# A nanobody against a Methylobacterium DUF1508 protein

The starting design is a nanobody that lays its CDR3 along a strand of its target, a DUF1508 domain-containing protein from Methylobacterium. CDR1 and CDR2 sit against a target helix, while framework residues meet the ends of the target chain. All structures and binding effects here are computed, and none has been tested by experiment.

Target sequence: MSENSSTPYTIEISPITKPAGQYQWAIRRNGKLIERSDRPHPTEAKAEASALAAVERSMHSATSGRW

Starting design: EVQLVESGGGLVQPGGSLRLSCAASGRTSGLLVMAWYRQAPGKGRELVAGIWYFGDTDYADSVKGRFTISRDNAKNTLYLQMNSLRPEDTAVYYCAAQSVRWESPLSGVHEARDYWGQGTLVTVSS

This is the structural model for those sequences.
Amino acid sequence: MSENSSTPYTIEISPITKPAGQYQWAIRRNGKLIERSDRPHPTEAKAEASALAAVERSMHSATSGRW
Amino acid sequence: EVQLVESGGGLVQPGGSLRLSCAASGRTSGLLVMAWYRQAPGKGRELVAGIWYFGDTDYADSVKGRFTISRDNAKNTLYLQMNSLRPEDTAVYYCAAQSVRWESPLSGVHEARDYWGQGTLVTVSS
């Protein structure tokens, strides 16, 4: 893999105030919002797994070439 | 931080098989992509195969049909099954991983980083 192959994405995890104690995520590419979670998640780890799936989907739709 | 440790290299005859493993430890959440690279003596390092978190793969043309990459996300372990080995497959094989940038209120900001193992030697010779 090149040193920049997945660089443009950021995963943001943040707590939700309603309901409190749960988490949401957003993913950004080059600072622009691409997608955010459609449901609260009970832990950061679960929000993370959901966000990683979203990053992977976005990268496949944006790139179709080799690594 | 993440540590990658390769194993499974060795000496094998042409036509033989080896299976390489790479154990990832440390802060392994967020490893979006893992890959195998190799470097033969006097040559540059080249991508052999890569795999995404949810399983999509890509292979160098020179190994398609002979090598299979896989990962076990629960064990944070990357594998390379190498079949029908040829003398030109002789190289030091490196495990690599790339994390995604994270922003979290509890752990703060973690930059995307590339991680490399120490390498494991594969020698294919009679």
């Amino acid at each position: 893999m090149s040193e920049n192959s997945s660089t443009p994405y950021t995963i943001e995890i943040s707590p939700i105030t309603k309901p409190a104690g749960q988490y949401q995520w957003a993913i950004r590419r080059n600072g622009k919002l691409i997608e955010r979670s459609d449901r609260p998640h009970p832990t950061e780890a679960k929000a993370e797994a959901s966000a990683l799936a979203a990053v992977e989907r976005s990268m496949h739709s944006a790139t179709s070439g080799r690594w | 931080e993440v540590q990658l440790v390769e194993s499974g290299g060795g000496l094998v005859q042409p036509g033989g098989s080896l299976r390489l493993s790479c154990a990832a430890s440390g802060r392994t959440s967020g490893l979006l992509v893992m890959a195998w690279y190799r470097q033969a003596p006097g040559k540059g390092r080249e991508l052999v195969a890569g795999i995404w978190y949810f399983g999509d793969t890509d292979y160098a043309d020179s190994v398609k049909g002979r090598f299979t990459i896989s990962r076990d996300n629960a064990k944070n372990t990357l594998y390379l099954q190498m079949n029908s080995l040829r003398p030109e497959d002789t190289a030091v094989y490196y495990c690599a991983a790339q994390s995604v940038r994270w922003e979290s209120p509890l752990s703060g900001v973690h930059e995307a980083r590339d991680y490399w193992g120490q390498g494991t030697l594969v020698t294919v010779s009679s």

Residues are numbered sequentially along each chain, without an antibody numbering scheme. In CDR3, binder R101 and E103 pair backbone to backbone with the target strand at I11 and I13, and binder V100 rests on target Y9 and I11. In CDR2, binder W52 lies across target E56, M59, H60 and W67. Each step is compared with the working design, the best variant up to that point.

## The target's chain ends, strand and helix

Step 1. What does A97E/V100W, a pair of replacements in CDR3, do to binding?

Prediction: The variant is expected to be a weaker binder, and the working design stays. Binder A97 grazes target M1, and V100 sits on target Y9 and I11. Neither new side chain can be placed reliably. The added charge or bulk may fit poorly, but their effects cannot be separated.

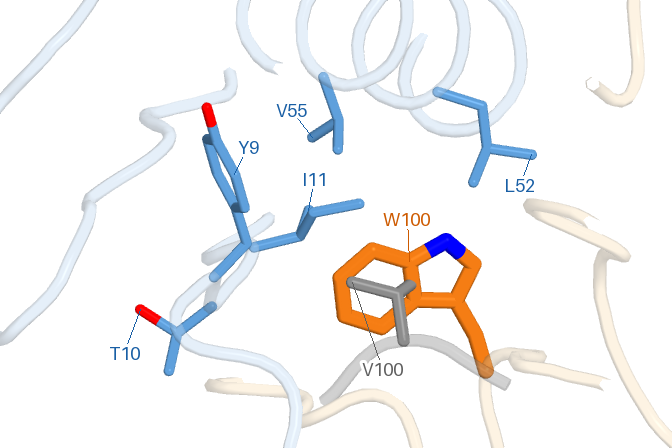
V100W beside target Y9, I11, L52 and V55, with the old side chain gray, the new one orange and target residues blue. Throughout, dashed lines are the polar contacts of just the one model drawn; some don't hold up in repeat predictions, and the text doesn't count them.

Step 2. How does the design respond to Y59D/Q98S, in CDR2 and CDR3?

Prediction: Predicted binding is essentially unchanged, and neither replacement is kept. Binder Y59 only brushes target R66, and Q98 leans on target M1. Aspartate and serine hold no lasting contact, which suggests that these touches near the target's ends contribute little.

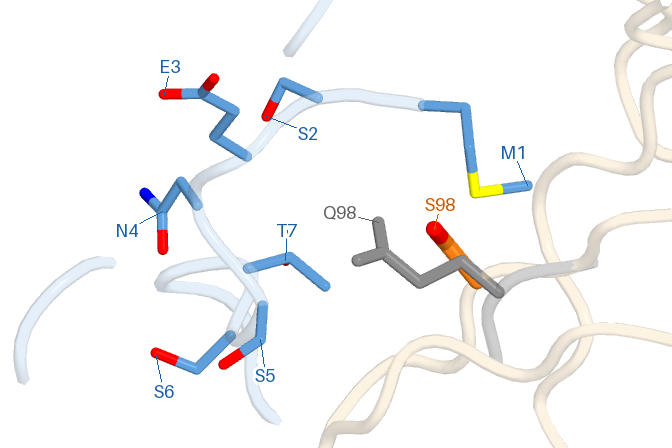
Q98S beside target residues M1 through T7.

Step 3. What follows from Y53V, which trades a CDR2 ring for a small branched side chain?

Prediction: Predicted affinity stays about level, so the working design remains. The tyrosine rests against target L52 on the helix. Its ring seems dispensable, although the model is too uncertain to show what valine does instead.

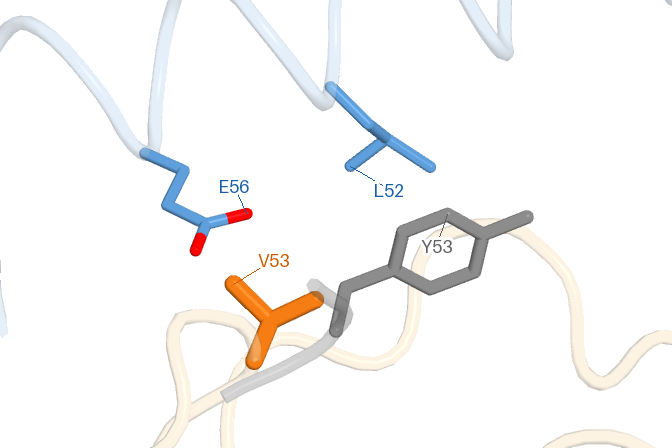
Y53V near target L52 and E56.

Step 4. Does it matter if Q98L makes this CDR3 position nonpolar?

Prediction: Predicted binding is much the same, and leucine is not adopted. Glutamine touches target M1, while leucine has no dependable placement. Together with step 2, this suggests a tolerant position.

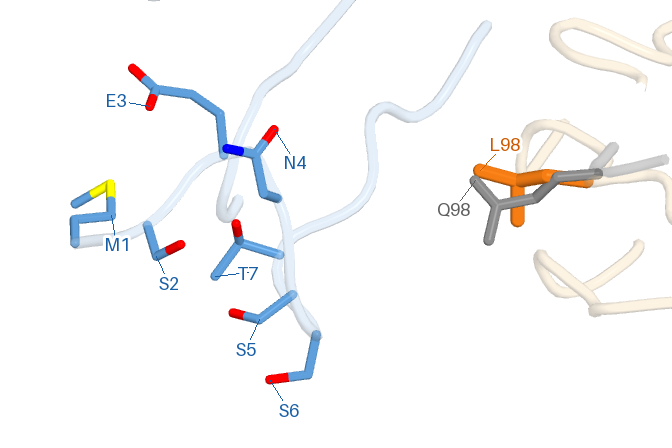
Q98L beside the target's N-terminal residues M1 through T7.

Step 5. Further along CDR3, what is the effect of W102V?

Prediction: Predicted affinity rises sharply, and W102V enters the working design. Tryptophan contacts target I11 and I13 on the strand and E48 on the helix. Valine keeps I11 and E48 but gives up I13, so the contacts alone do not explain the gain. Plausibly, a compact side chain that favors extended backbone lets CDR3 settle more easily against the strand.

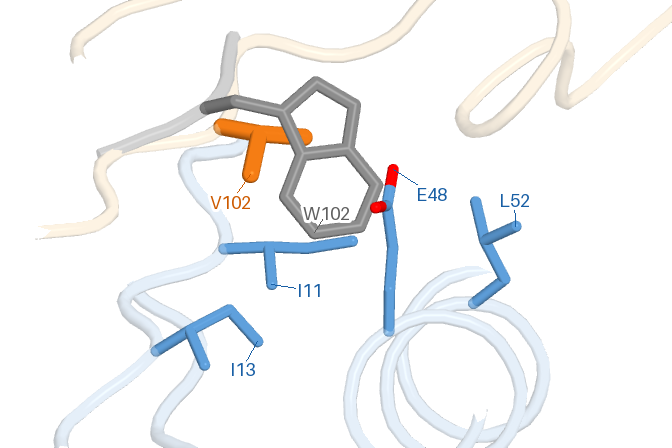
W102V among target I11, I13, E48 and L52.

## CDR1 and CDR2 along the helix and tail

Step 6. What happens when D58T removes a negative charge from CDR2?

Prediction: Predicted affinity hardly moves, and aspartate stays. Both side chains lie against target W67 in the C-terminal tail, a contact that apparently does not depend on the charge.

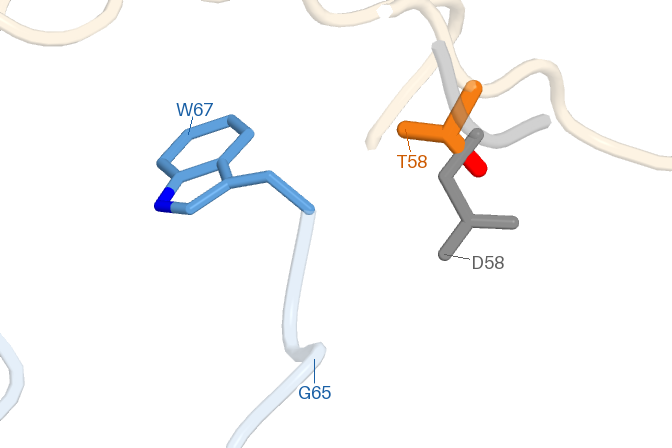
D58T next to target G65 and W67.

Step 7. How does G30I, which gives a CDR1 glycine a side chain, affect binding?

Prediction: Predicted binding is weaker, so glycine is retained. Its backbone hydrogen-bonds to target E48, whereas isoleucine only skims that residue. A new salt bridge from binder D58 to target R66 and contact between binder V100 and target L52 do not compensate. Glycine may allow a loop shape that isoleucine resists.

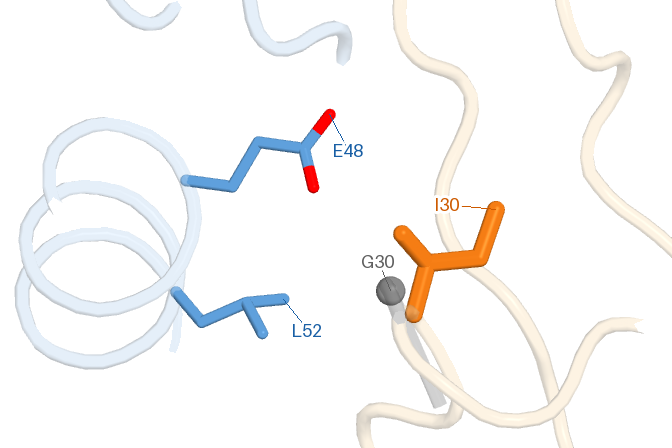
G30I near target E48 and L52.

Step 8. What comes of combining Y53V/D56R in CDR2?

Prediction: The variant is expected to be a stronger binder, and both replacements are carried forward. Binder D56 sits close to the like-charged target E56. Arginine removes that pairing while preserving the hydrogen bond and packing with target H60. Binder V53 only grazes target L52 and E56. Elsewhere, binder V100 reaches target L52, and binder G30 loses its bond to target E48.

Since Y53V alone is neutral in step 3, relief of charge repulsion by D56R is the likelier cause, though that comparison uses an earlier working design.

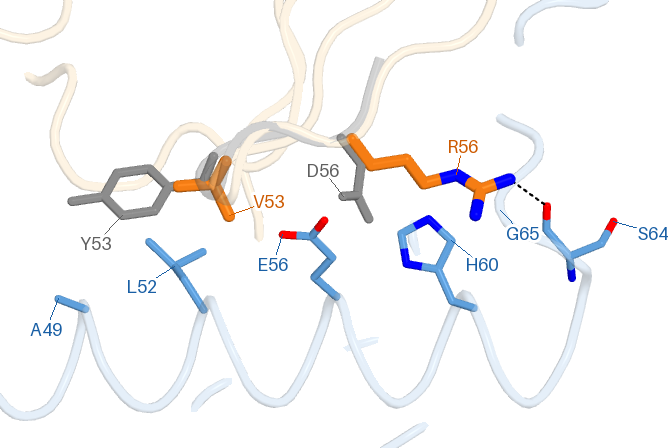
Y53V/D56R with target residues including L52, E56 and H60.

## CDR3 between strand and helix

Step 9. How does the design fare with V100I/E103F, which makes CDR3 more hydrophobic?

Prediction: Predicted affinity falls steeply, and the pair is dropped. Isoleucine keeps valine's contacts with target Y9, I11 and L52 and adds T7 and V55. Phenylalanine preserves the backbone pairing and lies against target E12, where glutamate had placed a like charge. Binder S104 loses contact with target I13, but these mostly favorable-looking changes do not explain so large a fall, and neither replacement can be blamed alone.

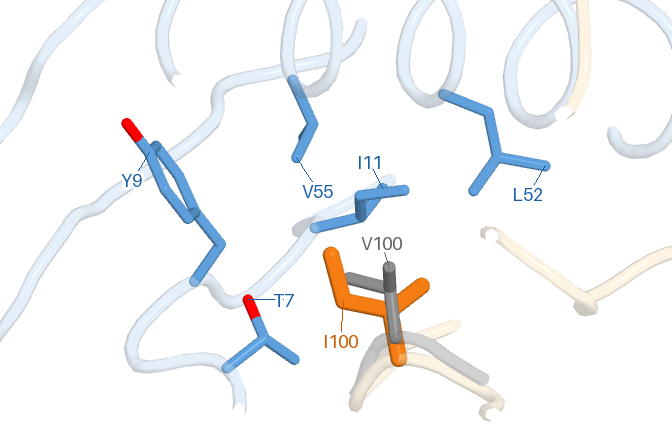
V100I among target T7, Y9, I11, L52 and V55.

## The helix face and target W67

Step 10. What does the extra hydroxyl of F54Y do in CDR2?

Prediction: Predicted binding is about unchanged, and tyrosine is not taken up. Like phenylalanine, it touches target A53 and bonds through its backbone to target E56. It adds a hydrogen bond to the backbone of target A49 but stops packing against E56, and binder V102 leaves target E48. Gains and losses may cancel.

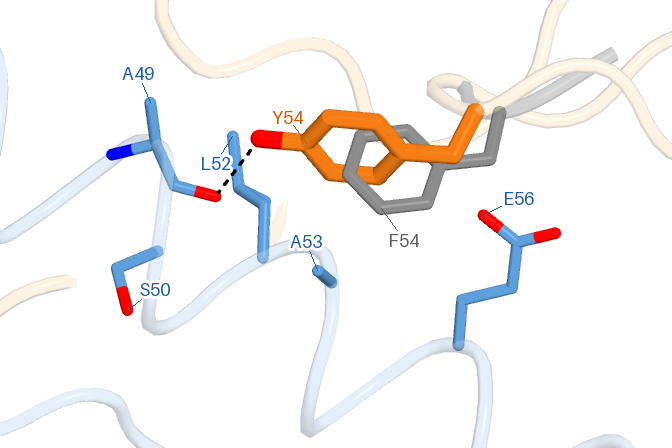
F54Y beside target A49, A53 and E56.

Step 11. What about adding a hydroxyl in CDR1, through A35S?

Prediction: Predicted binding is reduced, so alanine stays. In the working design its methyl group meets target W67. Serine makes no stable contact, and binder L32 also slips away from target L52. A small nonpolar group probably suits the tryptophan ring better than a polar one.

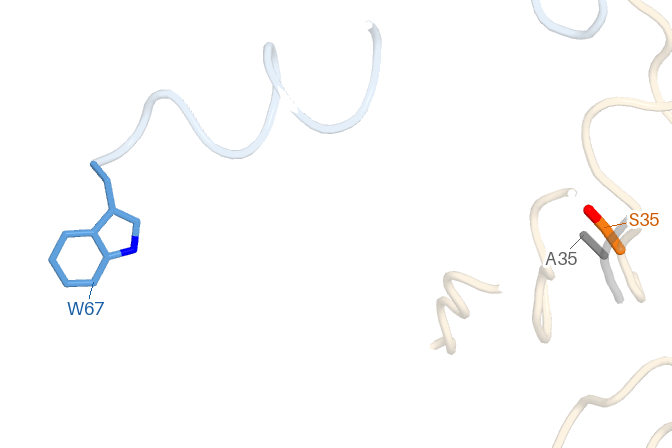
A35S next to target W67.

Step 12. What is the result of R27N/V33F, both in CDR1?

Prediction: Predicted affinity is lower, and the working design is left as it is. Binder R27 forms a salt bridge with target E48 that the shorter, neutral asparagine cannot supply. Position 33 touches target W67 with either side chain. Binder S29 and G30 gain hydrogen bonds to target E48, while binder Q98 and V100 lose target S5 and L52, respectively. The missing salt bridge is a plausible cause, but phenylalanine's bulk could also matter.

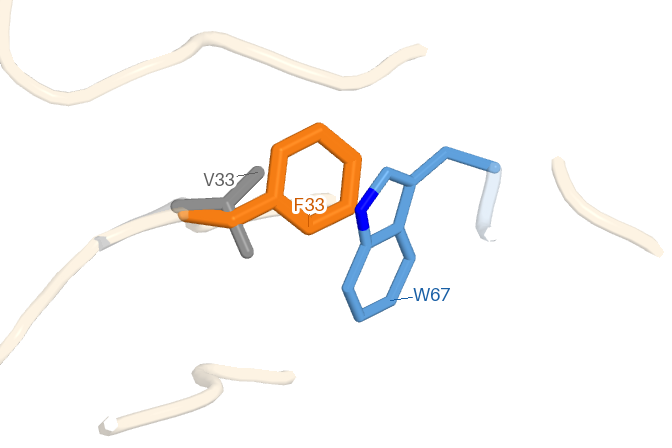
V33F next to target W67.

Step 13. Back in CDR2, what happens when F54S removes the ring?

Prediction: Predicted binding is improved, and F54S joins the working design. Serine gives up the ring's packing on target A53 and E56, keeps the backbone hydrogen bond to E56 and adds a side-chain bond to it. Binder V53 now settles on target L52 and E56, although binder V102 loses target E48. A short hydroxyl seems to suit target E56, whereas tyrosine's more distant hydroxyl bonds elsewhere.

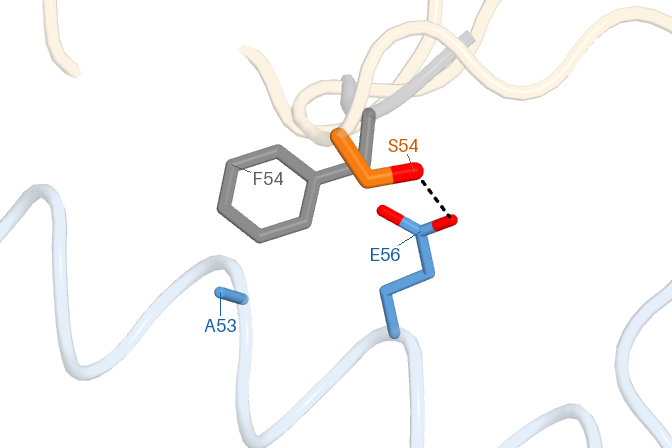
F54S beside target A53 and E56.

## CDR3 along the strand

Step 14. How does R101L, in the strand-pairing stretch of CDR3, change binding?

Prediction: The variant is expected to be a weaker binder, and arginine remains. Both residues lie on target T10 and pair with the backbone of target I11, so their own contacts offer no explanation. The cost may be indirect, since binder Q98 loses target S5 and S6 and binder E103 loses target T10.

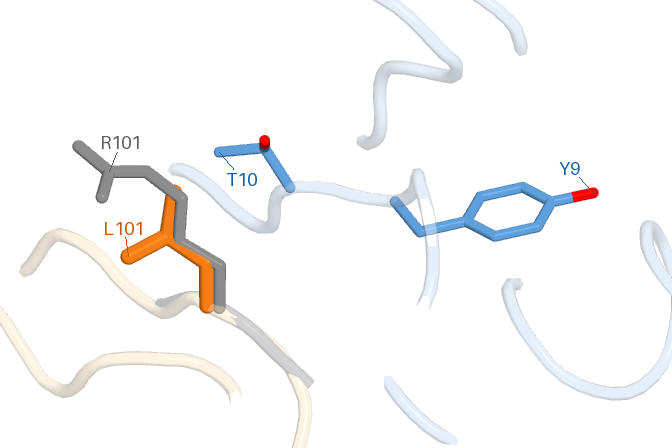
R101L near target Y9 and T10.

Step 15. What do the CDR3 replacements V102L/V109P do together?

Prediction: Predicted affinity is about the same, and neither is carried forward. Leucine keeps valine's contact with target I11 and extends to I13, while position 109 has no persistent contact in either form. Binder S107 gains a backbone hydrogen bond to target E44. Both leucine and tryptophan reach target I13 without an evident advantage, so that reach seems unnecessary.

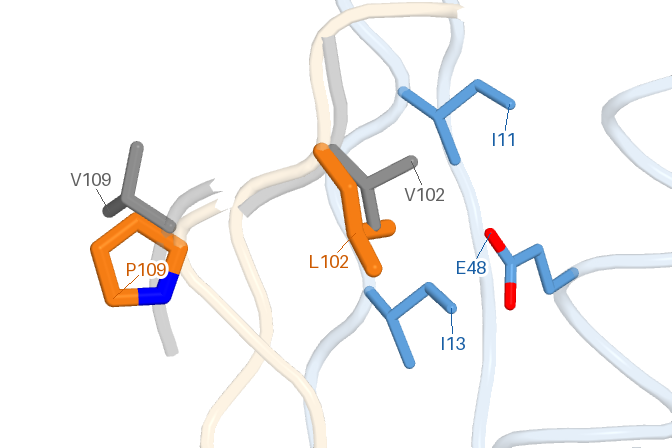
V102L/V109P with target I11, I13 and E48.

Step 16. What if R101Y puts an aromatic residue in the pairing stretch?

Prediction: Predicted binding is effectively unchanged, so arginine stays. Tyrosine preserves the contacts with target T10 and I11. Binder E103 again loses target T10, while binder P105 gains target Y23 and binder S107 bonds to target E44. A positive charge therefore appears inessential here. Arginine and tyrosine are both long with polar ends, which may distinguish them from leucine.

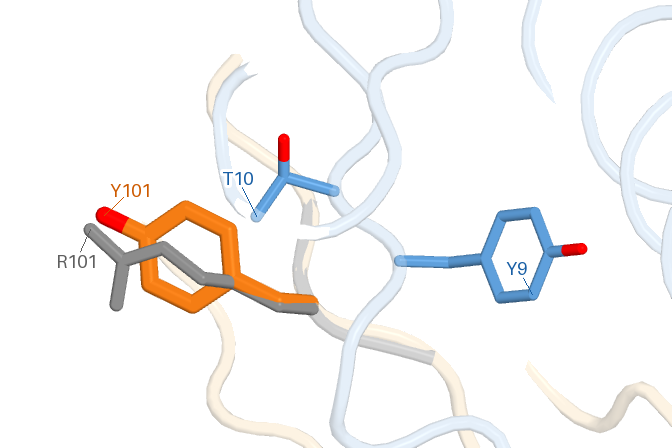
R101Y near target Y9 and T10.

## The flanks at target E44 and W67

Step 17. What is the outcome of G50T/L106D, in CDR2 and CDR3?

Prediction: Predicted affinity holds roughly steady, and the pair is not adopted. Threonine loses glycine's faint contact with target W67. Aspartate keeps leucine's packing and backbone hydrogen bond with target E44 and adds a bond to target Y23, but brings a like charge near E44. These effects may offset each other.

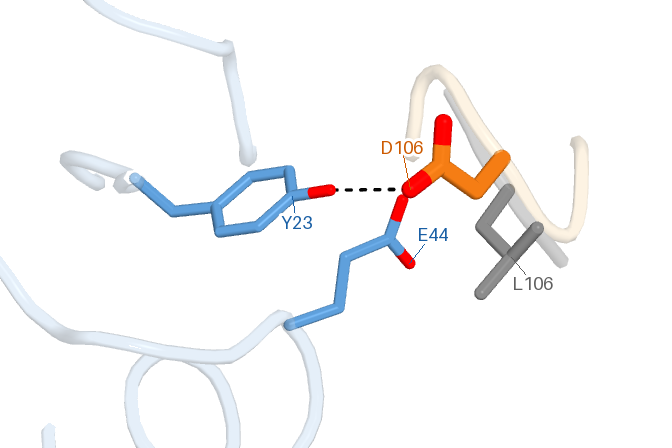
L106D beside target Y23 and E44.

Step 18. What does the methyl group of G50A do in CDR2?

Prediction: Predicted binding is practically unchanged, and glycine is kept. Either residue only brushes target W67, so the methyl appears to fit without adding useful contact.

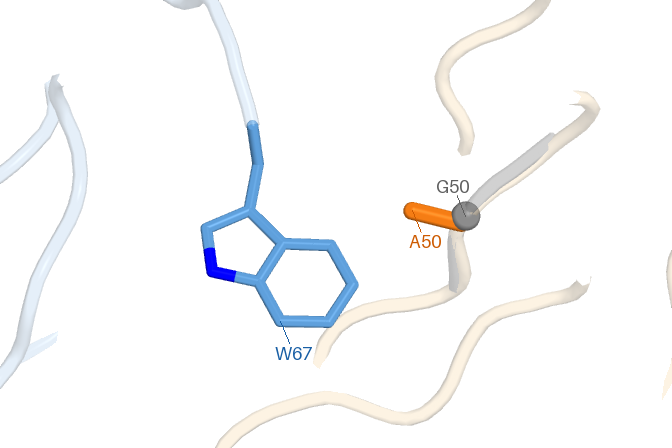
G50A next to target W67.

## The whole interface

The best design overall carries Y53V/F54S/D56R/W102V. It is expected to be a far stronger binder than the starting design, and its interface is modelled with confidence.

Final design: EVQLVESGGGLVQPGGSLRLSCAASGRTSGLLVMAWYRQAPGKGRELVAGIWVSGRTDYADSVKGRFTISRDNAKNTLYLQMNSLRPEDTAVYYCAAQSVRVESPLSGVHEARDYWGQGTLVTVSS

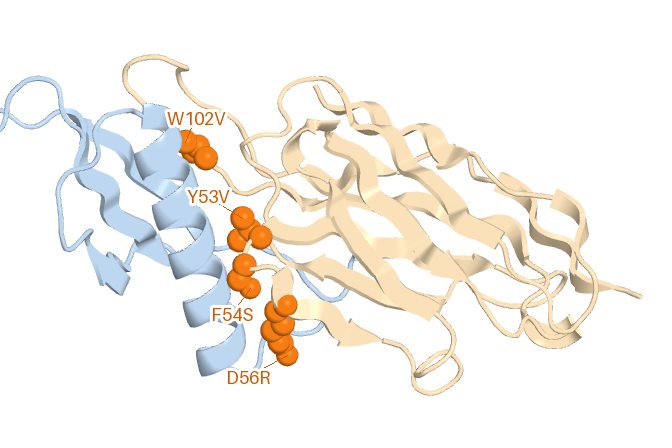
The whole final complex, with the target pale blue, the binder pale orange and the side chains that differ from the start as orange spheres.

Along the target strand, the predictions favor backbone pairing through binder positions 101 and 103, with compact hydrophobic side chains alongside. Valine in place of tryptophan at 102 gives the largest predicted gain, and leucine appears tolerated. Binder V100 spans target Y9, I11, L52 and V55, position 101 accepts arginine or tyrosine, and binder residues 104 to 106 cover target E44.

Along the helix, the predictions favor partners suited to its glutamates: serine at binder 54 to bond with target E56, probably arginine over aspartate at binder 56, and probably R27 opposite target E48. Binder L32, W52 and V53 provide the nonpolar packing, and alanine at 35 is preferred near target W67.

The predictions argue against isoleucine at binder 30, serine at 35 and leucine at 101. They also disfavor A97E/V100W, R27N/V33F and especially V100I/E103F, although the responsible replacement in each pair is unresolved. Added bulk brings no predicted benefit by itself, even where it extends contact; the gains come with compact side chains and a better polar match to the acidic helix.